The starting design is an antibody Fv that lies across several strands and neighbouring loops of the PanD regulatory factor of Escherichia coli. All structures and binding effects here are computed rather than measured, so they may be mistaken.

Target: MKLTIIRLEKFSDQDRIDLQKIWPEYSPSSLQVDDNHRIYAARFNERLLAAVRVTLSGTEGALDSLRVREVTRRRGVGQYLLEEVLRNNPGVSCWWMADAGVEDRGVMTAFMQALGFTAQQGGWEKC

Starting design: VH: EVQLVQSGAEVKKPGESLKISCKGSGYSYFLRYIGWVRQMPGKGLEWMGIIDLKDSDTRYSPSFQGQVTISADKSITTAYLQWSSLKASDTAMYYCARGIIRFGIFRVLLWGQGTLVTVSS VL: DIVMTQTPLSSPVTLGQPASISCRSSQSLLNKYGRTGLSWLQQRPGQPPRLLIYEDLPRFSGVPDRFSGSGAGTDFTLKISRVEAEDVGVYYCMQGLQYPFTFGGGTKVEIK

This is the structural model for those sequences.
């Protein structure tokens, strides 16, 4: 029923399974999680469908590893995820998302521009 | 497309001055750093120095301190590398490199096409 | 200054076979934020360098998946799983942790 955006501070056994499917390249035990290294995920029916890593330093934020697991009607699952990340980190005045691990820069640029980001060499920024 | 565009190749004589340029395609809060890299014929890459376009804060690698001047005009997103008196040993390819500092680490995200400088008597 | 030592200096490789390039730093490249200050660059003949790999992030956009980086601390490896003709060139490691920034001496990859 509900799609919710959550900040993962601890991983349940199911979260670890779902994160492994979202990010096969990372071990859940190797992910750094603290006040300045955050993981936000989209949850539906107790399962994680999308995730993004957030790193904070003063008034600057970095986004990386944005991944949406399921294709079905994810009409804005990624958009909702990032909108909530920005809303939940209001002390950040400038955001950077690196162009790393991105399959299609053109598609990602259109997506990021809809969120108010500007394309730059090597990534997208919003100030 | 975002680019770094360098000024054209130069053929000079020892003792002449030279100023070469590196122009970025626009303002970026994060991509405000431009560095210069020398590659002597058949050799590897050597970091020369870096400038922050925001405030023109400039740093040189020790072996280039006093040998060149790095400057910038942030209004046109351009950095410069300048010699007051060229030597034959300055013959090299010179690259500019635009980068970002995040969490205490500098990374180059974009390279210019290079400017070949030839200094011969 | 942080000294970056690359081996081998030259890596002649048969098409389709793997290549492995080593980079060693004179001190740890891990900083207090858990970030590693190493990058891998490729310079094809007659071209400027280009970024291949951030050690802390996935491959940069447009870099083929046959390139991978590994390592930690002072020892790093770039691997090409199946060398193609377009992979000919010189590969550099670079540290961006401590000024002055420094490069490894380069490793030339060429086809036998």
């Amino acid at each position: 029923m509900k799609l919710t955006i959550i900040r993962l501070e601890k991983f349940s056994d199911q979260d670890r399974i779902d994160l492994q499917k979202i990010w096969p390249e990372y071990s859940p035990s190797s992910l750094q999680v603290d006040d300045n290294h955050r993981i936000y995920a989209a949850r539906f029916n107790e399962r994680l469908l999308a995730a993004v890593r957030v790193t904070l330093s003063g008034t600057e934020g970095a986004l990386d590893s944005l991944r949406v697991r399921e294709v079905t009607r994810r009409r804005g699952v990624g958009q909702y995820l990032l909108e909530e990340v920005l809303r939940n980190n209001p002390g950040v005045s400038c955001w950077w998302m690196a162009d790393a691990g991105v399959e299609d820069r053109g598609v990602m640029t259109a997506f990021m521009q809809a969120l108010g980001f500007t394309a730059q060499q090597g990534g997208w920024e919003k100030c | 497309e975002v680019q770094l565009v360098q000024s054209g190749a130069e053929v000079k004589k020892p003792g002449e001055s030279l100023k070469i340029s590196c122009k970025g395609s626009g303002y970026s809060y994060f991509l405000r750093y431009i560095g210069w890299v020398r590659q002597m014929p058949g050799k590897g890459l050597e970091w020369m120095g870096i400038i922050d376009l925001k405030d023109s804060d400039t740093r040189y690698s020790p072996s280039f301190q006093g040998q060149v001047t790095i400057s910038a005009d942030k209004s046109i997103t351009t950095a410069y590398l300048q010699w007051s008196s060229l030597k034959a040993s300055d013959t090299a390819m010179y690259y500019c490199a635009r980068g970002i500092i995040r969490f205490g680490i500098f990374r180059v995200l974009l390279w210019g096409q290079g400017t070949l400088v030839t200094v011969s008597s | 200054d942080i000294v970056m030592t690359q081996t081998p200096l030259s890596s002649p490789v048969t098409l389709g076979q793997p290549a492995s390039i080593s980079c060693r730093s004179s001190q740890s490249l891990l900083n207090k934020y858990g970030r590693t200050g190493l990058s891998w660059l490729q310079q094809r003949p007659g071209q400027p360098p280009r970024l291949l790999i951030y050690e802390d992030l996935p491959r940069f956009s447009g870099v083929p998946d046959r390139f991978s980086g590994s390592g930690a601390g002072t020892d790093f490896t770039l691997k090409i799983s199946r060398v193609e003709a377009e992979d000919v060139g010189v590969y550099y490691c670079m540290q961006g942790l401590q000024y002055p920034f420094t490069f490894g001496g380069g490793t030339k990859v060429e086809i036998k």

HC and LC mark the binder's heavy and light chains, each numbered sequentially; residues without a chain label belong to the target. HC CDR-H1 sits against Glu60, Cys94 and Glu125, while CDR-H3 reaches Thr55, Ala62 and Gln121, and both loops meet Trp96. LC CDR-L2 runs along the target loop from Asp99 to Gly101. Each mutant is compared with the parent, the best design so far.

## HC Ser28Asn

Q: HC Ser28 hydrogen-bonds to Glu125. What happens with asparagine in its place?

A: The substitution is predicted to destabilize the complex severely and is dropped. The mutant has no reliably modelled pose. The longer amide may be unable to reproduce serine's hydrogen bond.

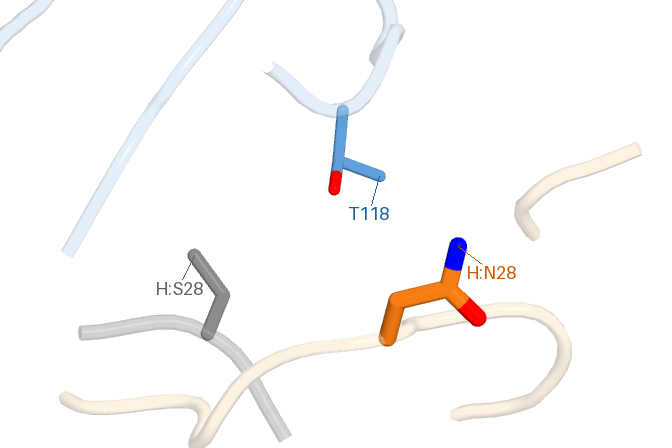
HC Ser28Asn near target Thr118, with the parent overlaid on the mutant pose, the old side chain gray, the new one orange and the target blue. Dashes in these pictures mark polar contacts in a single prediction; only those that persist from model to model count as bonds in the text.

## LC Tyr99Pro

Q: LC Tyr99, in CDR-L3, has no consistent contact with the target. What does proline do here?

A: It is predicted to be neutral, and the parent stays. Proline forms no lasting contact either, which suggests that this position contributes little to the interface.

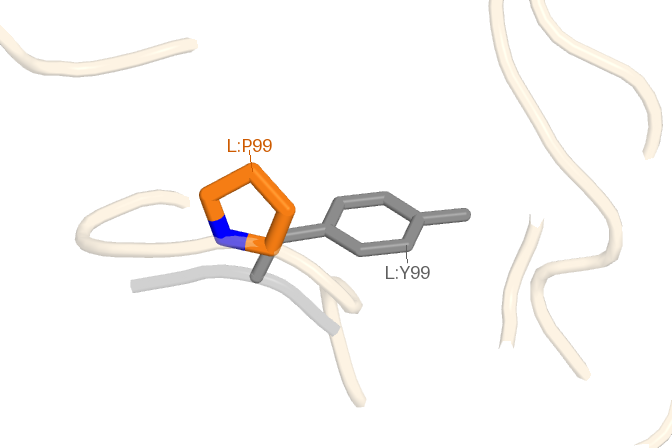
LC Tyr99Pro, with no target residue near enough to show.

## HC Arg102His

Q: HC Arg102, in CDR-H3, makes a salt bridge with Glu60 and a hydrogen bond to the Gly61 backbone. How does histidine compare?

A: The mutant is predicted to bind more tightly and becomes the parent. Histidine gives up those polar links to rest against Ala62 and Trp96, and HC Phe103 now reaches Leu56. A ring probably suits this nonpolar patch better than a charge, which is costly to withdraw from water.

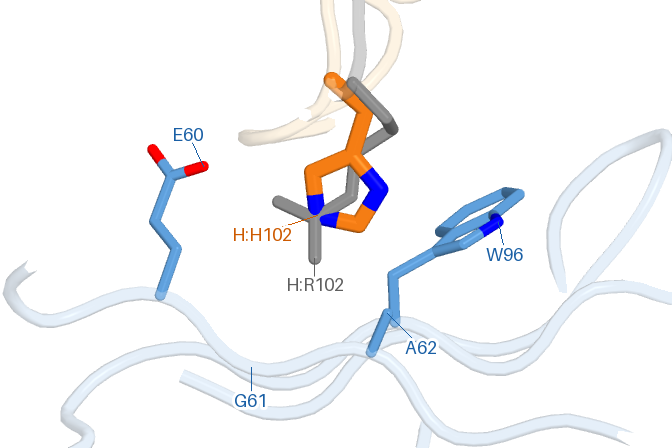
HC Arg102His with target Glu60, Gly61, Ala62 and Trp96.

## HC Phe30Tyr

Q: HC Phe30, in CDR-H1, nestles among Glu60, Cys94, Trp95, Trp96 and Glu125. What follows when tyrosine adds a hydroxyl?

A: This is predicted to impair binding, so phenylalanine remains. Tyrosine keeps the same neighbours and hydrogen-bonds to Glu60 and the Cys94 backbone, but HC Leu31 loses touch with Trp96. The new bonds may not repay the cost of burying a hydroxyl and shifting the loop.

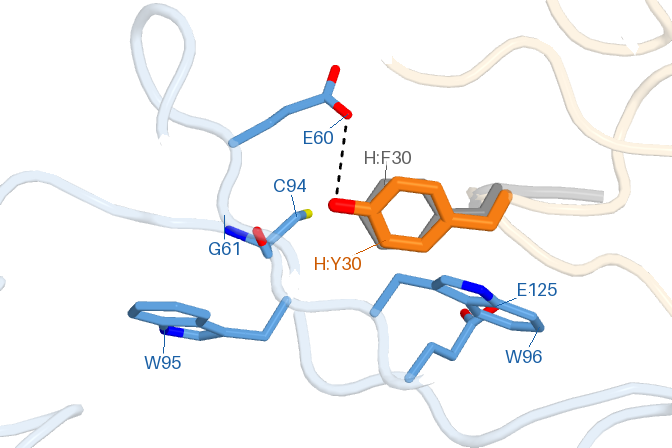
HC Phe30Tyr with target Glu60, Cys94, Trp95, Trp96 and Glu125.

## LC Phe60Ala

Q: LC Phe60, in CDR-L2, lies against Asp99, Ala100 and Gly122. What if it becomes alanine?

A: The change is predicted to be harmless, though it is not adopted. Alanine only grazes Asp99 and Ala100, and LC Ser61 loses its backbone hydrogen bond with Asp99. New hydrogen bonds from HC Glu1 and HC Ser25 to Gln121 may compensate.

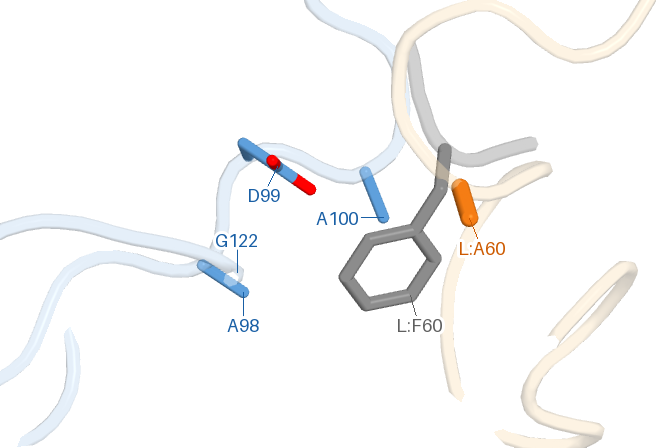
LC Phe60Ala with target Ala98, Asp99, Ala100 and Gly122.

## HC Leu110Asn

Q: HC Leu110, at the end of CDR-H3, leans on Gln121. How does asparagine, similar in size but polar, fare?

A: It is predicted to be highly deleterious and is discarded. The binder's placement becomes too uncertain to assign contacts. Leucine's modest contact hardly explains so large an effect, so perhaps its nonpolar side chain also supports the loop's shape.

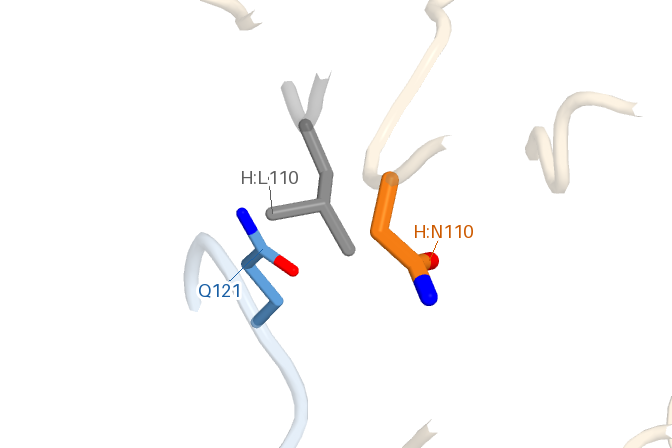
HC Leu110Asn beside target Gln121.

## HC Leu31Tyr

Q: In the parent, HC Leu31 of CDR-H1 touches Trp96. What is the effect of tyrosine?

A: The mutant is predicted to bind more weakly, and leucine stays. Tyrosine hydrogen-bonds to Trp96 and the Gln121 backbone and lies against Gln120 and Gln121. However, HC Phe30 loses its backbone hydrogen bond to Glu125, and HC Phe103 leaves Leu56 and Ser57. The larger ring probably makes its contacts by nudging the binder out of others.

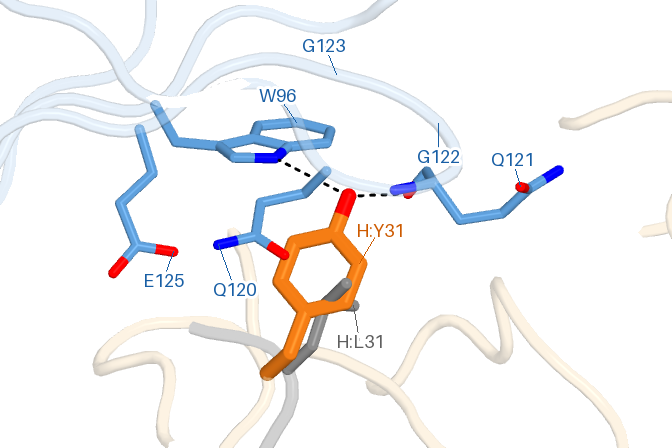
HC Leu31Tyr with target Trp96, Gln120, Gln121 and Glu125.

## HC Ser28Tyr

Q: HC Ser28 now touches Gln120 as well as hydrogen-bonding to Glu125. What does tyrosine do here?

A: It is predicted to be very harmful and is not kept. Tyrosine still meets Gln120, but the Glu125 bond disappears, and HC Leu31 and HC His102 both come away from Trp96. Together with the asparagine result, this suggests that the site needs a small side chain with a hydroxyl close to the backbone.

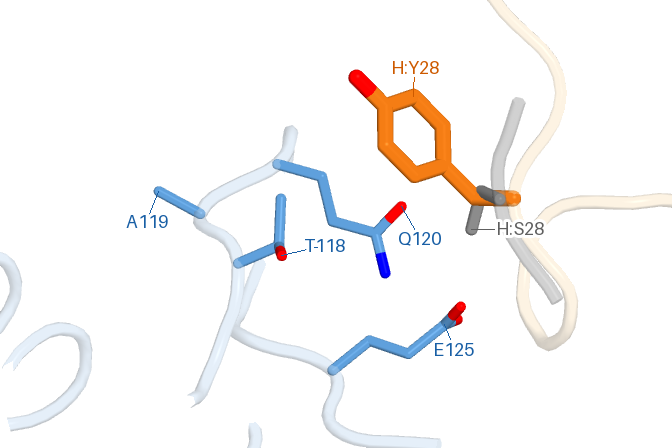
HC Ser28Tyr with target Thr118, Ala119, Gln120 and Glu125.

## LC Leu57Glu

Q: LC Leu57, in CDR-L2, rests on Asp64 and Ala100. How does glutamate compare?

A: It is predicted to destabilize the complex, so the parent is unchanged. Glutamate finds no stable partner, and HC Leu31 and HC Leu109 lose contact with Trp96. Likely causes are the loss of nonpolar packing and repulsion from the negatively charged Asp64.

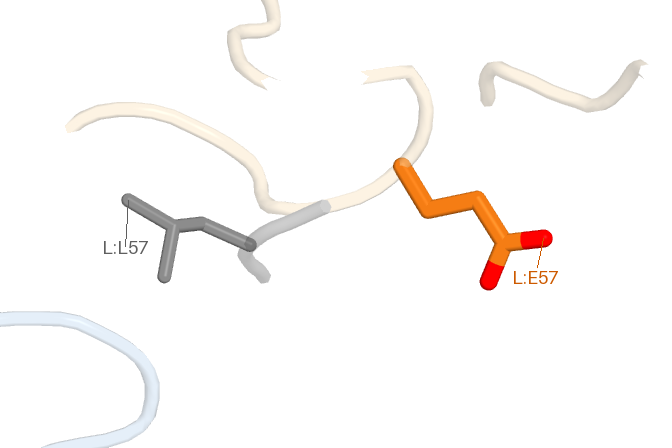
LC Leu57Glu, with the parent overlaid on the mutant pose and no target residue near enough to show.

## LC Pro58Tyr

Q: Next along CDR-L2, LC Pro58 sits against Ala100 and Gly101. What happens with tyrosine?

A: The substitution is predicted to impair binding and is set aside. Tyrosine has no persistent contact with the target, and LC Leu57 parts from Asp64. The bulky ring may not fit where the binder and target loops run close together.

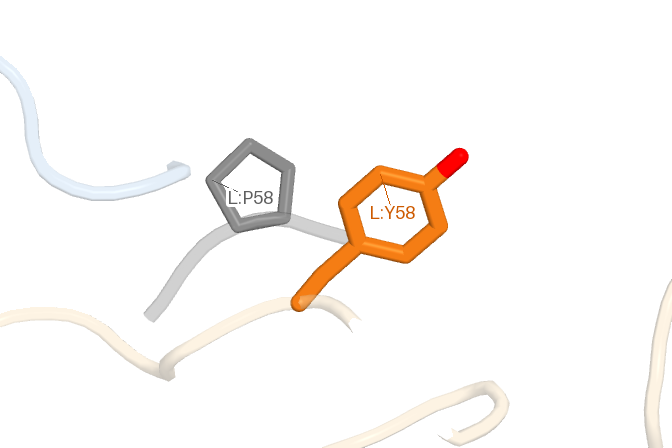
LC Pro58Tyr, with the parent superimposed on the mutant pose and no target residue in drawing range.

## LC Pro58Glu

Q: What if the same proline, against Ala100 and Gly101, becomes glutamate?

A: This is predicted to be neutral, and proline is retained. Glutamate keeps the Ala100 contact but not the one with Gly101, while the HC Leu109 backbone gains a hydrogen bond to Gln121. Proline's ring thus appears replaceable, possibly because a flexible side chain can adapt to the space.

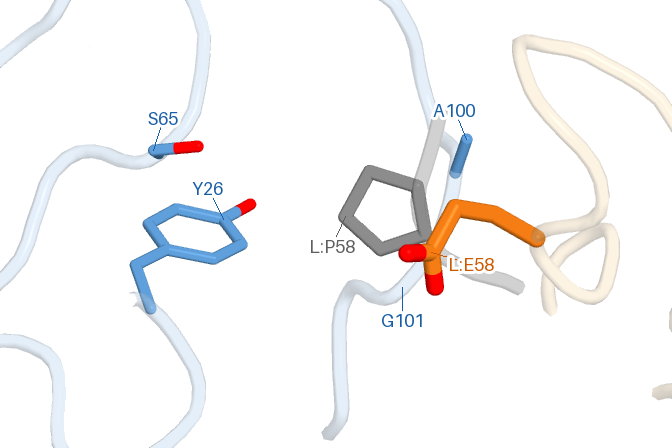
LC Pro58Glu with target Tyr26, Ser65, Ala100 and Gly101.

## HC His102Leu

Q: HC His102 contacts Ala62 and Trp96. How does leucine fare in its place?

A: It is predicted to improve binding, and this mutant becomes the parent. Leucine lies against Trp96, though not Ala62, and HC Val2 regains a contact with Gln121. The progression from arginine through histidine to leucine suggests that nonpolar character matters more beside Trp96 than hydrogen bonding does.

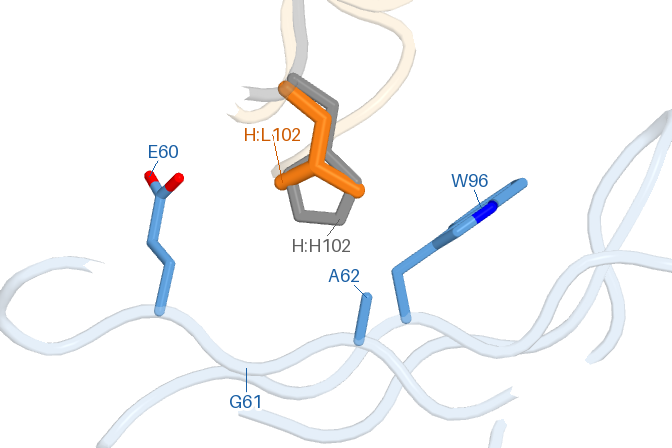
HC His102Leu with target Glu60, Gly61, Ala62 and Trp96.

## HC Phe103Thr

Q: HC Phe103, in CDR-H3, spreads over Thr55, Leu56, Ser57 and Ala62. What does threonine do?

A: It is predicted to be slightly beneficial and is carried forward. Threonine touches only Thr55, but HC Leu102 now reaches Ala62, and LC Tyr33 trades a backbone hydrogen bond to His37 for a hydrogen bond to Ser57. The smaller side chain may leave room for these neighbours to settle.

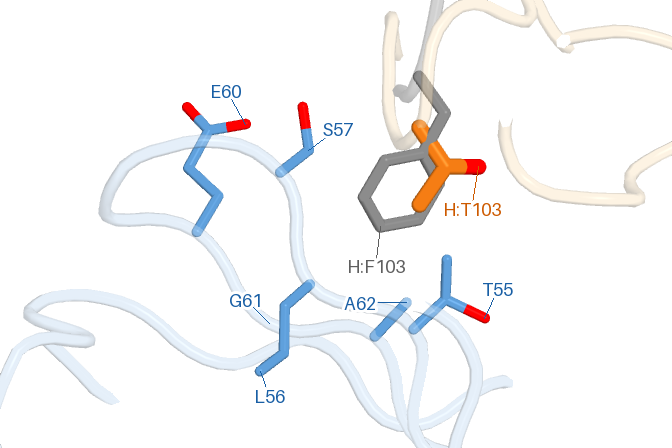
HC Phe103Thr with target Thr55, Leu56, Ser57 and Ala62.

## LC Pro58Thr

Q: In this parent, LC Pro58 still meets Ala100 and Gly101. What is the effect of threonine?

A: The mutant is predicted to bind more weakly, so proline stays. Threonine touches only Ala100, but so does the tolerated glutamate, and the local contacts do not explain the difference. The cost may lie farther away, where HC Phe30 loses its backbone bond to Glu125, HC Leu102 leaves Ala62 and HC Leu109 leaves Trp96.

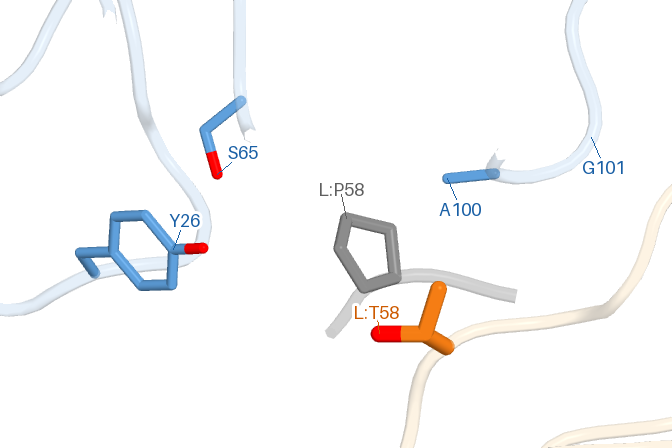
LC Pro58Thr with target Tyr26, Ser65, Ala100 and Gly101.

## What the target wants

The best design carries HC Arg102Leu/Phe103Thr. It is predicted to bind far more tightly than the starting design, and its interface is modelled with confidence.

Final design: VH: EVQLVQSGAEVKKPGESLKISCKGSGYSYFLRYIGWVRQMPGKGLEWMGIIDLKDSDTRYSPSFQGQVTISADKSITTAYLQWSSLKASDTAMYYCARGIILTGIFRVLLWGQGTLVTVSS VL: DIVMTQTPLSSPVTLGQPASISCRSSQSLLNKYGRTGLSWLQQRPGQPPRLLIYEDLPRFSGVPDRFSGSGAGTDFTLKISRVEAEDVGVYYCMQGLQYPFTFGGGTKVEIK

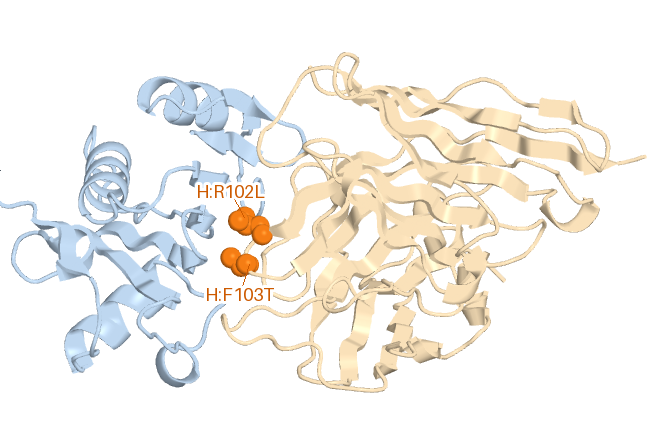
The final complex, with the target pale blue, the binder pale orange and the HC Arg102Leu/Phe103Thr side chains as orange spheres.

The predictions favor a nonpolar cluster around target Trp96, formed here by HC Phe30, HC Leu31, HC Ile100, HC Leu102 and HC Leu109. At HC 102, leucine is preferred even over an arginine that forms a salt bridge. Around this cluster, they strongly favor keeping the small HC Ser28 bonded to Glu125 and the nonpolar HC Leu110 beside Gln121, and they slightly favor threonine over phenylalanine at HC 103.

Along the target loop from Asp99 to Gly101, the predictions favor leucine over an acid at LC 57. They accept proline or glutamate at LC 58, and LC 60 can do without its ring.

The substitutions to avoid are larger residues at HC 28, asparagine at HC 110, glutamate at LC 57, tyrosine or threonine at LC 58, and tyrosine at HC 30 or HC 31, where extra hydrogen bonds still come with weaker predicted binding.